Substitutions in a minibinder against Psychromonas bacteriohemerythrin

The target was bacteriohemerythrin from Psychromonas: MKPFNSAVKVDLVPWDEEYNIGIALIDEQHKKLMAVVNELINAVNEDLKNEVILSCFDKLYDYTIYHFKSEEQYFFSLDKADTELHKLQHKHFIEQLDNVKQSLKTDDVSNELLWYLTDWLLIHIQHDDKKFLNKYPKNSV

The starting design was a minibinder of 68 residues: QPLTFREKFAVRLLRTSARIAKEVGDYETYDELLEAYEEFLAKGDSDEALNRMEDLYEAIILKRARLQ

Structure prediction before any mutation:
């Protein structure tokens, strides 16, 4: 399988039950976050006006900040020190979004950027968030 | 054939690690992760290979964190 071809449009990422980490509020926010990423992907794939694409990116940026605060608050109730370490991943991603926001003043959204956003979020959900929660088992029901 | 859920996850680890490798200049860890990915494919969705990929991903993000 070839990893990237910049000439090929980026596929939308439908939500999968396997992405759920088991906390209803956070799972709902992860679903919304991926929906916002898909809006950006669709706007780029459909060659919509630049102001629409920038609006989709700003929506993603704002919702990411909102979601990270909610997640950090919940994780903080589980363990303060582990949450501070987890926040470093969030801080780094926000810094990358800040850099993208600056570059979008002059550059178009690339397929590599869309894959980066999708990949980062899904890895963060499937690996980083799950690894955090596995330290604090919750009785299933 | 379409990629399985686990194959998609492995591809995402590769793409993300490539970007981090460029950012921090650690192409050796990325090359090891690529080798683990090739093993994952060759062995037909090996837990051992995927776990190694996750460990290498963690190593490269820790290197990034230490450079900040």
């Amino acid at each position: 399988m070839k990893p990237f071809n910049s000439a090929v449009k980026v596929d939308l990422v439908p939500w999968d039950e396997e992405y759920n980490i088991g906390i209803a509020l956070i799972d709902e926010q992860h679903k919304k976050l991926m929906a916002v990423v898909n809006e950006l992907i669709n706007a780029v794939n459909e060659d919509l006006k630049n102001e629409v694409i920038l609006s989709c990116f700003d929506k993603l940026y704002d919702y990411t900040i909102y979601h990270f605060k909610s997640e950090e608050q919940y994780f903080f109730s589980l363990d303060k020190a582990d949450t501070e370490l987890h926040k470093l991943q969030h801080k780094h991603f926000i810094e990358q979004l800040d850099n993208v926001k600056q570059s979008l003043k002059t550059d178009d959204v690339s397929n590599e950027l869309l894959w980066y956003l999708t990949d980062w979020l899904l890895i963060h959900i499937q690996h980083d968030d799950k690894k955090f929660l596995n330290k604090y088992p919750k009785n299933s029901v | 054939q379409p990629l399985t859920f686990r194959e998609k996850f492995a591809v995402r680890l590769l793409r993300t690690s490539a970007r981090i490798a460029k950012e921090v200049g650690d192409y050796e860890t990325y090359d090891e992760l690529l080798e683990a990915y090739e093993e994952f494919l060759a062995k037909g969705d090996s837990d051992e290979a995927l776990n190694r990929m996750e460990d290498l991903y963690e190593a490269i993000i820790l290197k990034r964190a230490r450079l900040q």

The site was mostly helical and centred on the target's I123, a hydrophobic side chain with D119, Q126 and H127 around it. The binder's first helix lay across I123 and D119, while its third helix met the target's H127, K131 and, farther along, H92.

All structures and binding outcomes here were computed, and none was measured. Each round was built on the best design so far, called the reference, and compared with it.

1. E54Y changed a glutamate in the binder's third helix that rested against the target's H127 and hydrogen bonded to it. Predicted affinity decreased sharply. The variant could not be placed reliably on the target, perhaps because a bulky, neutral ring could not reproduce the carboxylate's interaction with the histidine.

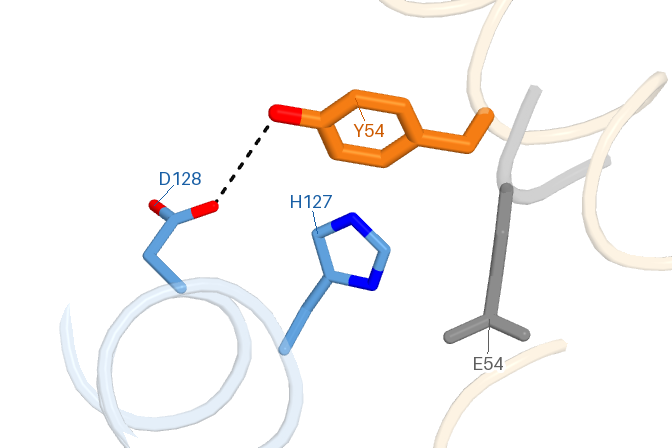
E54Y beside target H127 and D128, with the old side chain gray, the new one orange and target residues blue. The close-ups each come from a single predicted structure, whose polar contacts are dashed; some don't hold up in repeat predictions, and the text doesn't count them.

2. Y57F came together with Q68R. In the third helix, Y57 lay against the target's I123 and H127, while Q68, at the binder's tail, grazed target H92. The pair was predicted to bind worse. F57 kept I123 but lost H127, and R68 found no lasting partner. The tyrosine hydroxyl may have suited this polar edge, though either substitution could have been responsible.

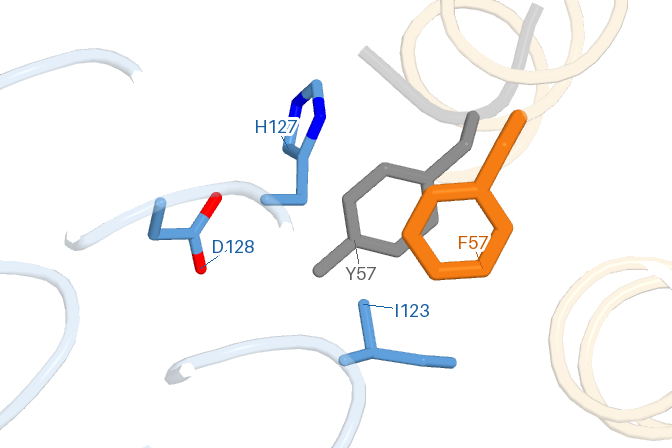
Y57F with target I123, H127 and D128.

3. L13N put an amide in place of a first-helix leucine that touched the target's I123. This was expected to reduce affinity greatly. No dependable binding arrangement emerged. Leucine against isoleucine is a natural hydrophobic match, and burying a polar group there probably cost hydrogen bonds to water without replacing them.

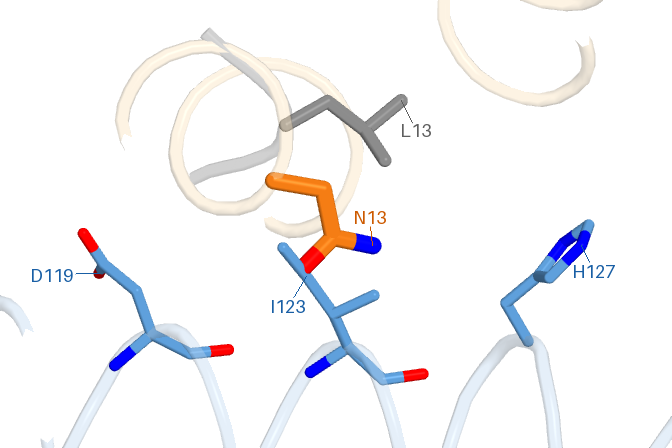
L13N, overlaid on the reference pose, with target D119, I123 and H127.

4. L3A trimmed a leucine in the binder's opening loop that leaned on the target's M1. The substitution was predicted to impair binding. A3 made no persistent contact, and although binder Y57 gained a hydrogen bond to target D128, that apparently did not repay the lost packing.

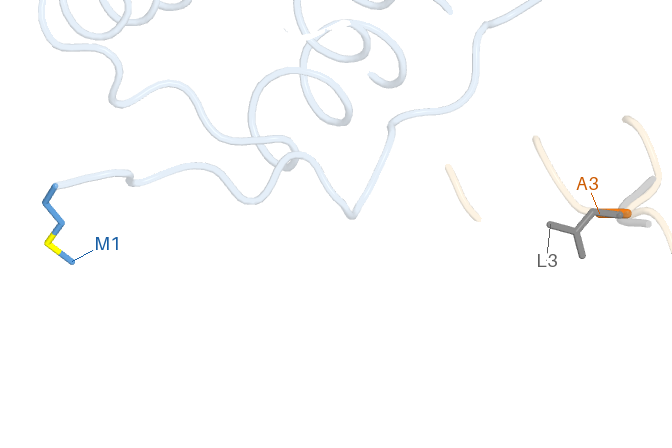
L3A with target M1.

5. R12W exchanged a first-helix arginine, which stretched over the target's D119, L122 and I123, for tryptophan. The variant was predicted to bind far worse, and its position on the target was uncertain. Arginine offers a flexible hydrocarbon stem and a positive tip, which likely suited this partly hydrophobic, partly acidic surface better than a rigid, neutral ring.

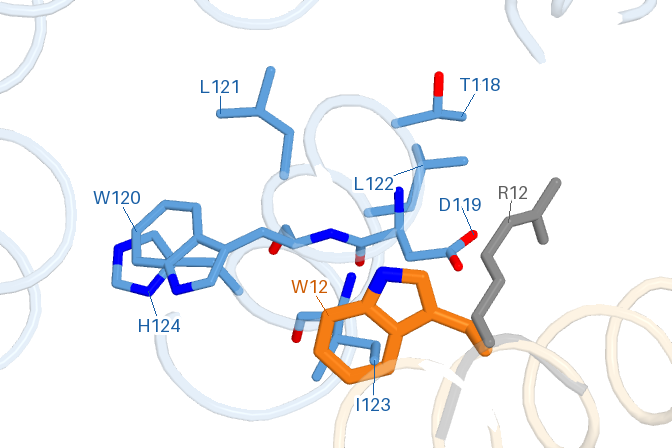
R12W, overlaid on the reference pose, with target residues including D119, L122 and I123.

6. F9L was paired with Y57F. The binder's F9, in the first helix, covered target I123 and Q126, and its Y57 met target I123 and H127. There was a large decrease in predicted affinity, with no trustworthy model of the complex. Altering both aromatic residues may have loosened the packing around I123, but their shares could not be separated.

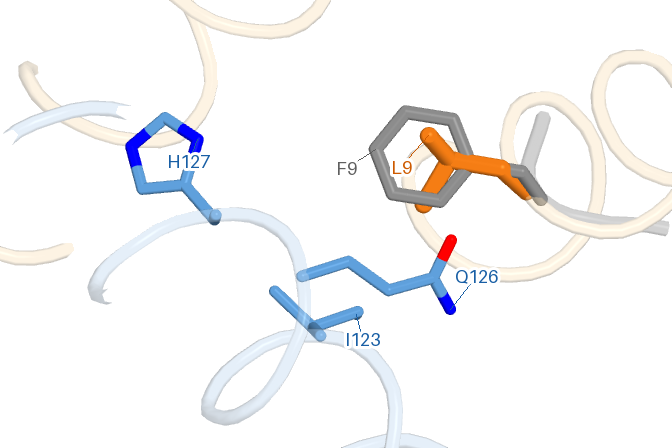
F9L with target I123, Q126 and H127.

7. L13D returned to the binder leucine beside the target's I123, this time with aspartate. It was predicted to diminish binding severely, and no clear placement was found. Asparagine and aspartate had now fared alike, suggesting that the trouble was lost hydrophobic character more than charge alone.

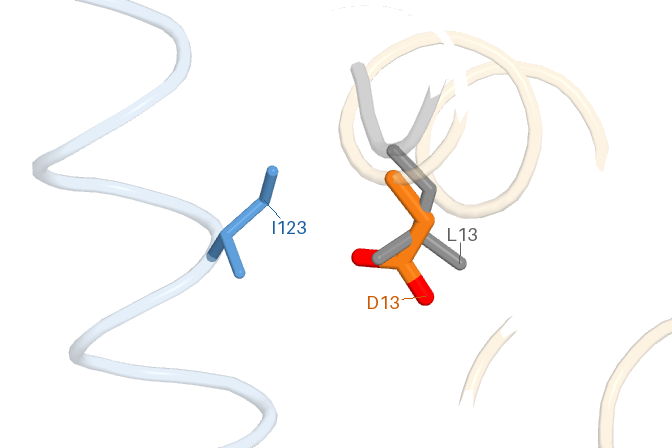
L13D, overlaid on the reference pose, with target I123.

8. R15Q and R64F replaced two binder arginines. R15, in the first helix, touched target F4 and W115 and formed a salt bridge with D119. R64, in the third, hydrogen bonded to target Q89 and H92. Together they were expected to reduce affinity steeply. The complex could not be modelled with confidence. Glutamine cannot form a salt bridge, nor phenylalanine those hydrogen bonds, so either loss might have mattered.

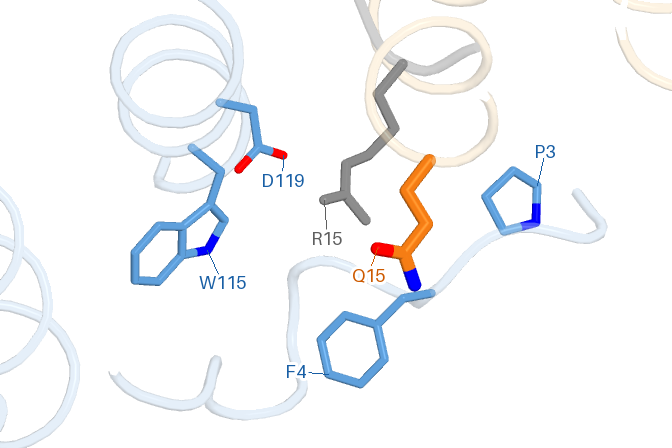
R15Q with target P3, F4, W115 and D119.

9. F5Y accompanied R15Q. Early in the first helix, F5 sat against the target's D16, E18, Y19 and Q126, while R15 paired with target D119. This combination was predicted to bind much worse and yielded no reliable pose. Its overlap with the previous round cast suspicion on R15Q, although that substitution was not tested alone.

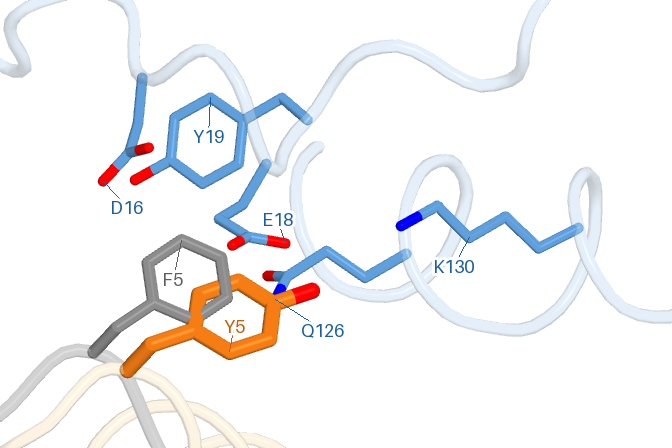
F5Y with target D16, E18, Y19, Q126 and K130.

10. E23D shortened a first-helix glutamate that brushed the target's H92 and Q96, and E54P replaced the one hydrogen bonded to target H127. Predicted affinity decreased. D23 had no stable contact, and P54 touched H127 without the hydrogen bond. The binder also shifted, and its Y57 lost H127. Proline may have distorted the third helix, though E23D could have contributed.

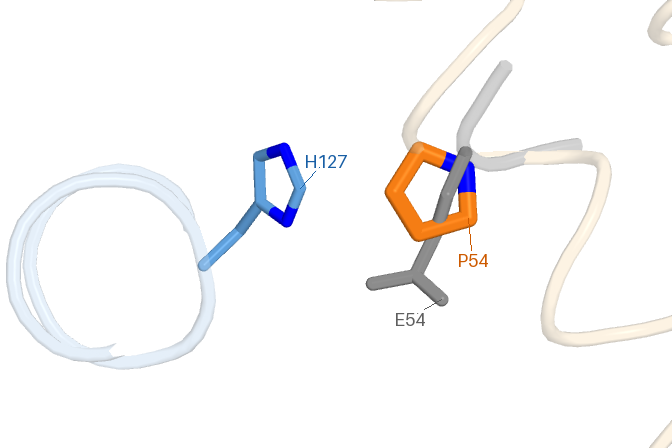
E54P with target H127.

11. F9M swapped the binder ring lying on target I123 and Q126 for a flexible chain. The change was predicted to impair binding. M9 kept those contacts and reached target H127, and binder Y57 engaged target D128. However, binder F5 lost target D16, binder T16 lost I123, and binder E54 lost its hydrogen bond to H127. The rigid ring may have helped seat the surrounding interface.

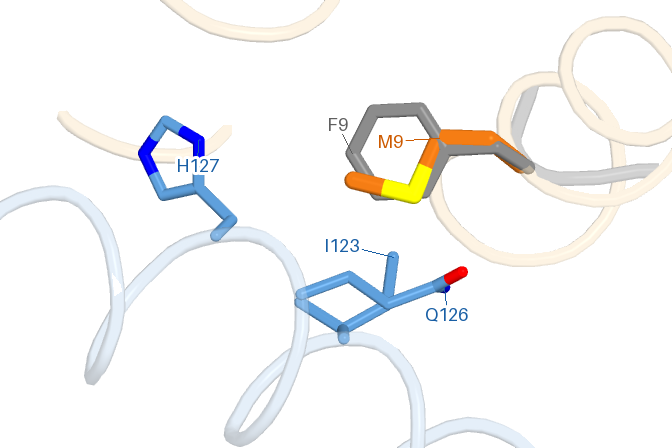
F9M with target I123, Q126 and H127.

12. I61V removed one carbon from a third-helix residue that only skimmed the target's Q89. This was expected to enhance affinity, and the variant replaced the starting design as the reference. V61 had no consistent contact with the target, so the contacts did not explain the gain.

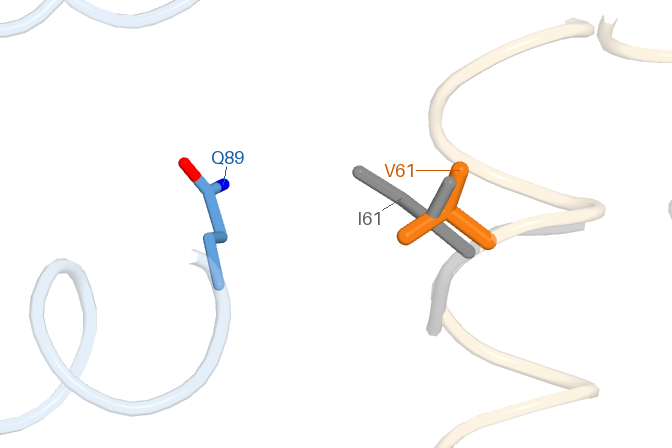
I61V with target Q89.

13. R12Y altered the binder arginine that, in this reference, lay over target D119, L122 and I123 and also formed a salt bridge with D119. Predicted affinity decreased greatly, and the binder had no well-defined placement. Like tryptophan, tyrosine lacked both positive charge and flexibility, either of which might have been needed.

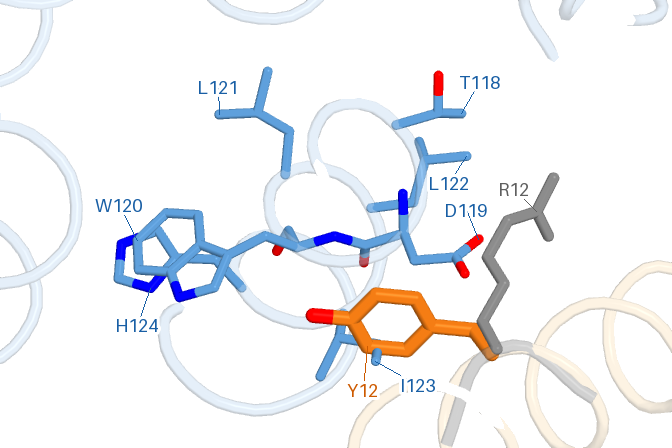
R12Y, overlaid on the reference pose, with target residues including D119, L122 and I123.

14. R12I put a branched hydrocarbon at the same position, facing target D119, L122 and I123. It was predicted to diminish binding strongly. I12 still touched those residues, but the salt bridge was gone. Binder R19 also lost its salt bridge to target E112, and binder E58 let go of target H127. With every neutral replacement faring poorly, packing alone seemed insufficient here.

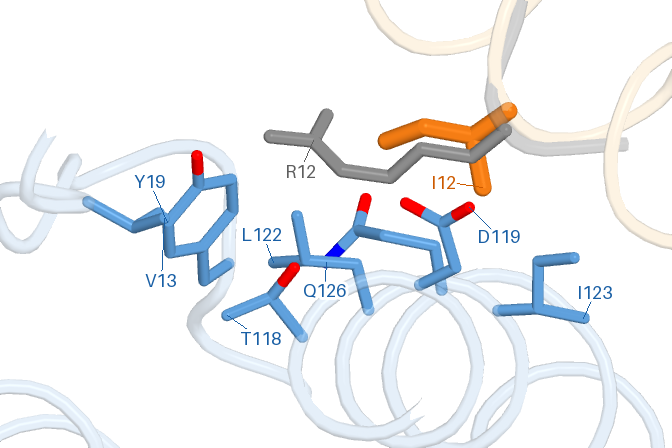
R12I with target residues including T118, D119, L122 and I123.

15. R19L was combined with R64Y. In the first helix, R19 paired with the target's E112 and rested on its Y116, while binder R64 hydrogen bonded to target H92. The variant was predicted to bind worse. L19 met target F4 and Y116, and Y64 lay against H92 and hydrogen bonded to target Q96. These contacts may not have made up for the arginines' polar interactions, though neither substitution was isolated.

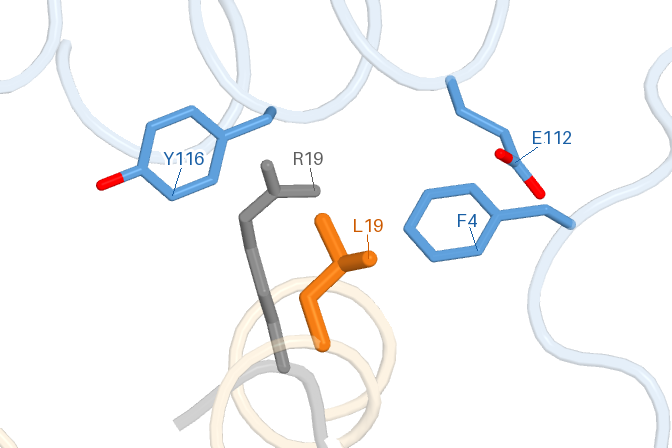
R19L with target F4, E112 and Y116.

16. T16L replaced a small, polar first-helix residue that touched the target's I123. It was predicted to boost binding greatly and joined I61V in the reference. L16 kept I123 and reached target Y116 and W120, probably burying hydrophobic surface that threonine was too short to cover. Leucine also favors helices. Elsewhere, binder Y57 gained a hydrogen bond to target D128, and binder R15 settled against target D119 as binder R12 lost its salt bridge there.

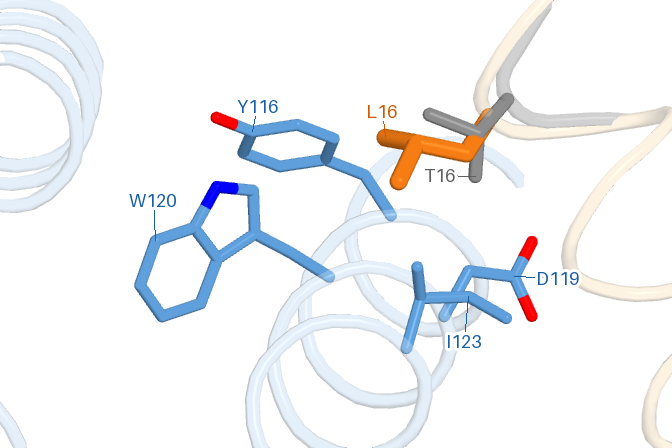
T16L with target Y116, D119, W120 and I123.

17. F5N came with E58D. The binder's F5 lay against target D16, E18, Y19 and Q126, and its third-helix E58 had a hydrogen bond to target H127 and a salt bridge with K131. Predicted affinity increased, and both substitutions were kept. N5 hydrogen bonded to D16 and E18, plausibly suiting that acidic rim better than a ring. D58 retained the hydrogen bond and salt bridge but sat near the like-charged target D128. Binder F9 reached H127, binder V61 met target Q89, and binder R12 regained its salt bridge with target D119. Neither substitution could be credited alone.

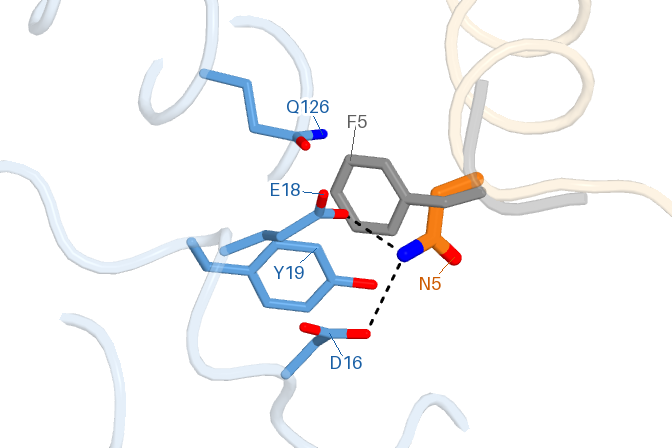
F5N with target D16, E18, Y19 and Q126.

The best design carried F5N, T16L, E58D and I61V, and was predicted to bind far better than the start. Its sequence was: QPLTNREKFAVRLLRLSARIAKEVGDYETYDELLEAYEEFLAKGDSDEALNRMEDLYDAIVLKRARLQ

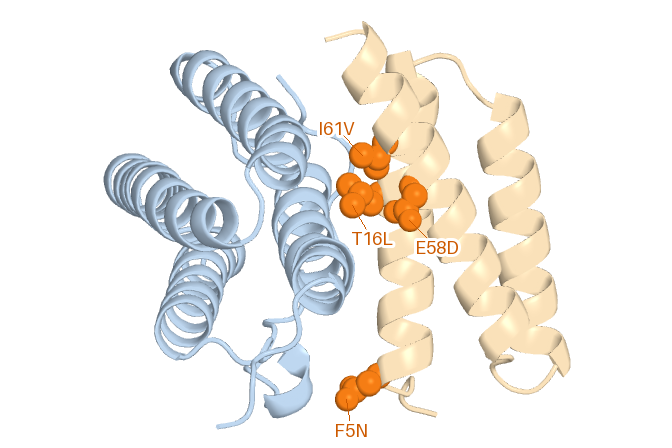
The final complex, with the target pale blue, the binder pale orange and side chains differing from the start as orange spheres.

Overall, the predictions favored hydrophobic cover for the target's I123, supplied by binder F9, L13, L16 and Y57. The clearest gain came from leucine at 16, which extended that cover to target Y116 and W120. Beside this core, the favored design held arginines at 12 and 15 facing target D119, with firmer evidence for 12, and acids at 54 and 58 facing target H127 and K131. At the edges, the predictions preferred leucine at 3 and valine at 61, while asparagine at 5 and arginines at 19 and 64 had support only from paired substitutions. They argued against small polar residues at 13, aromatic or branched hydrophobic residues at 12, giving up the ring at 9, and tyrosine or possibly proline at 54.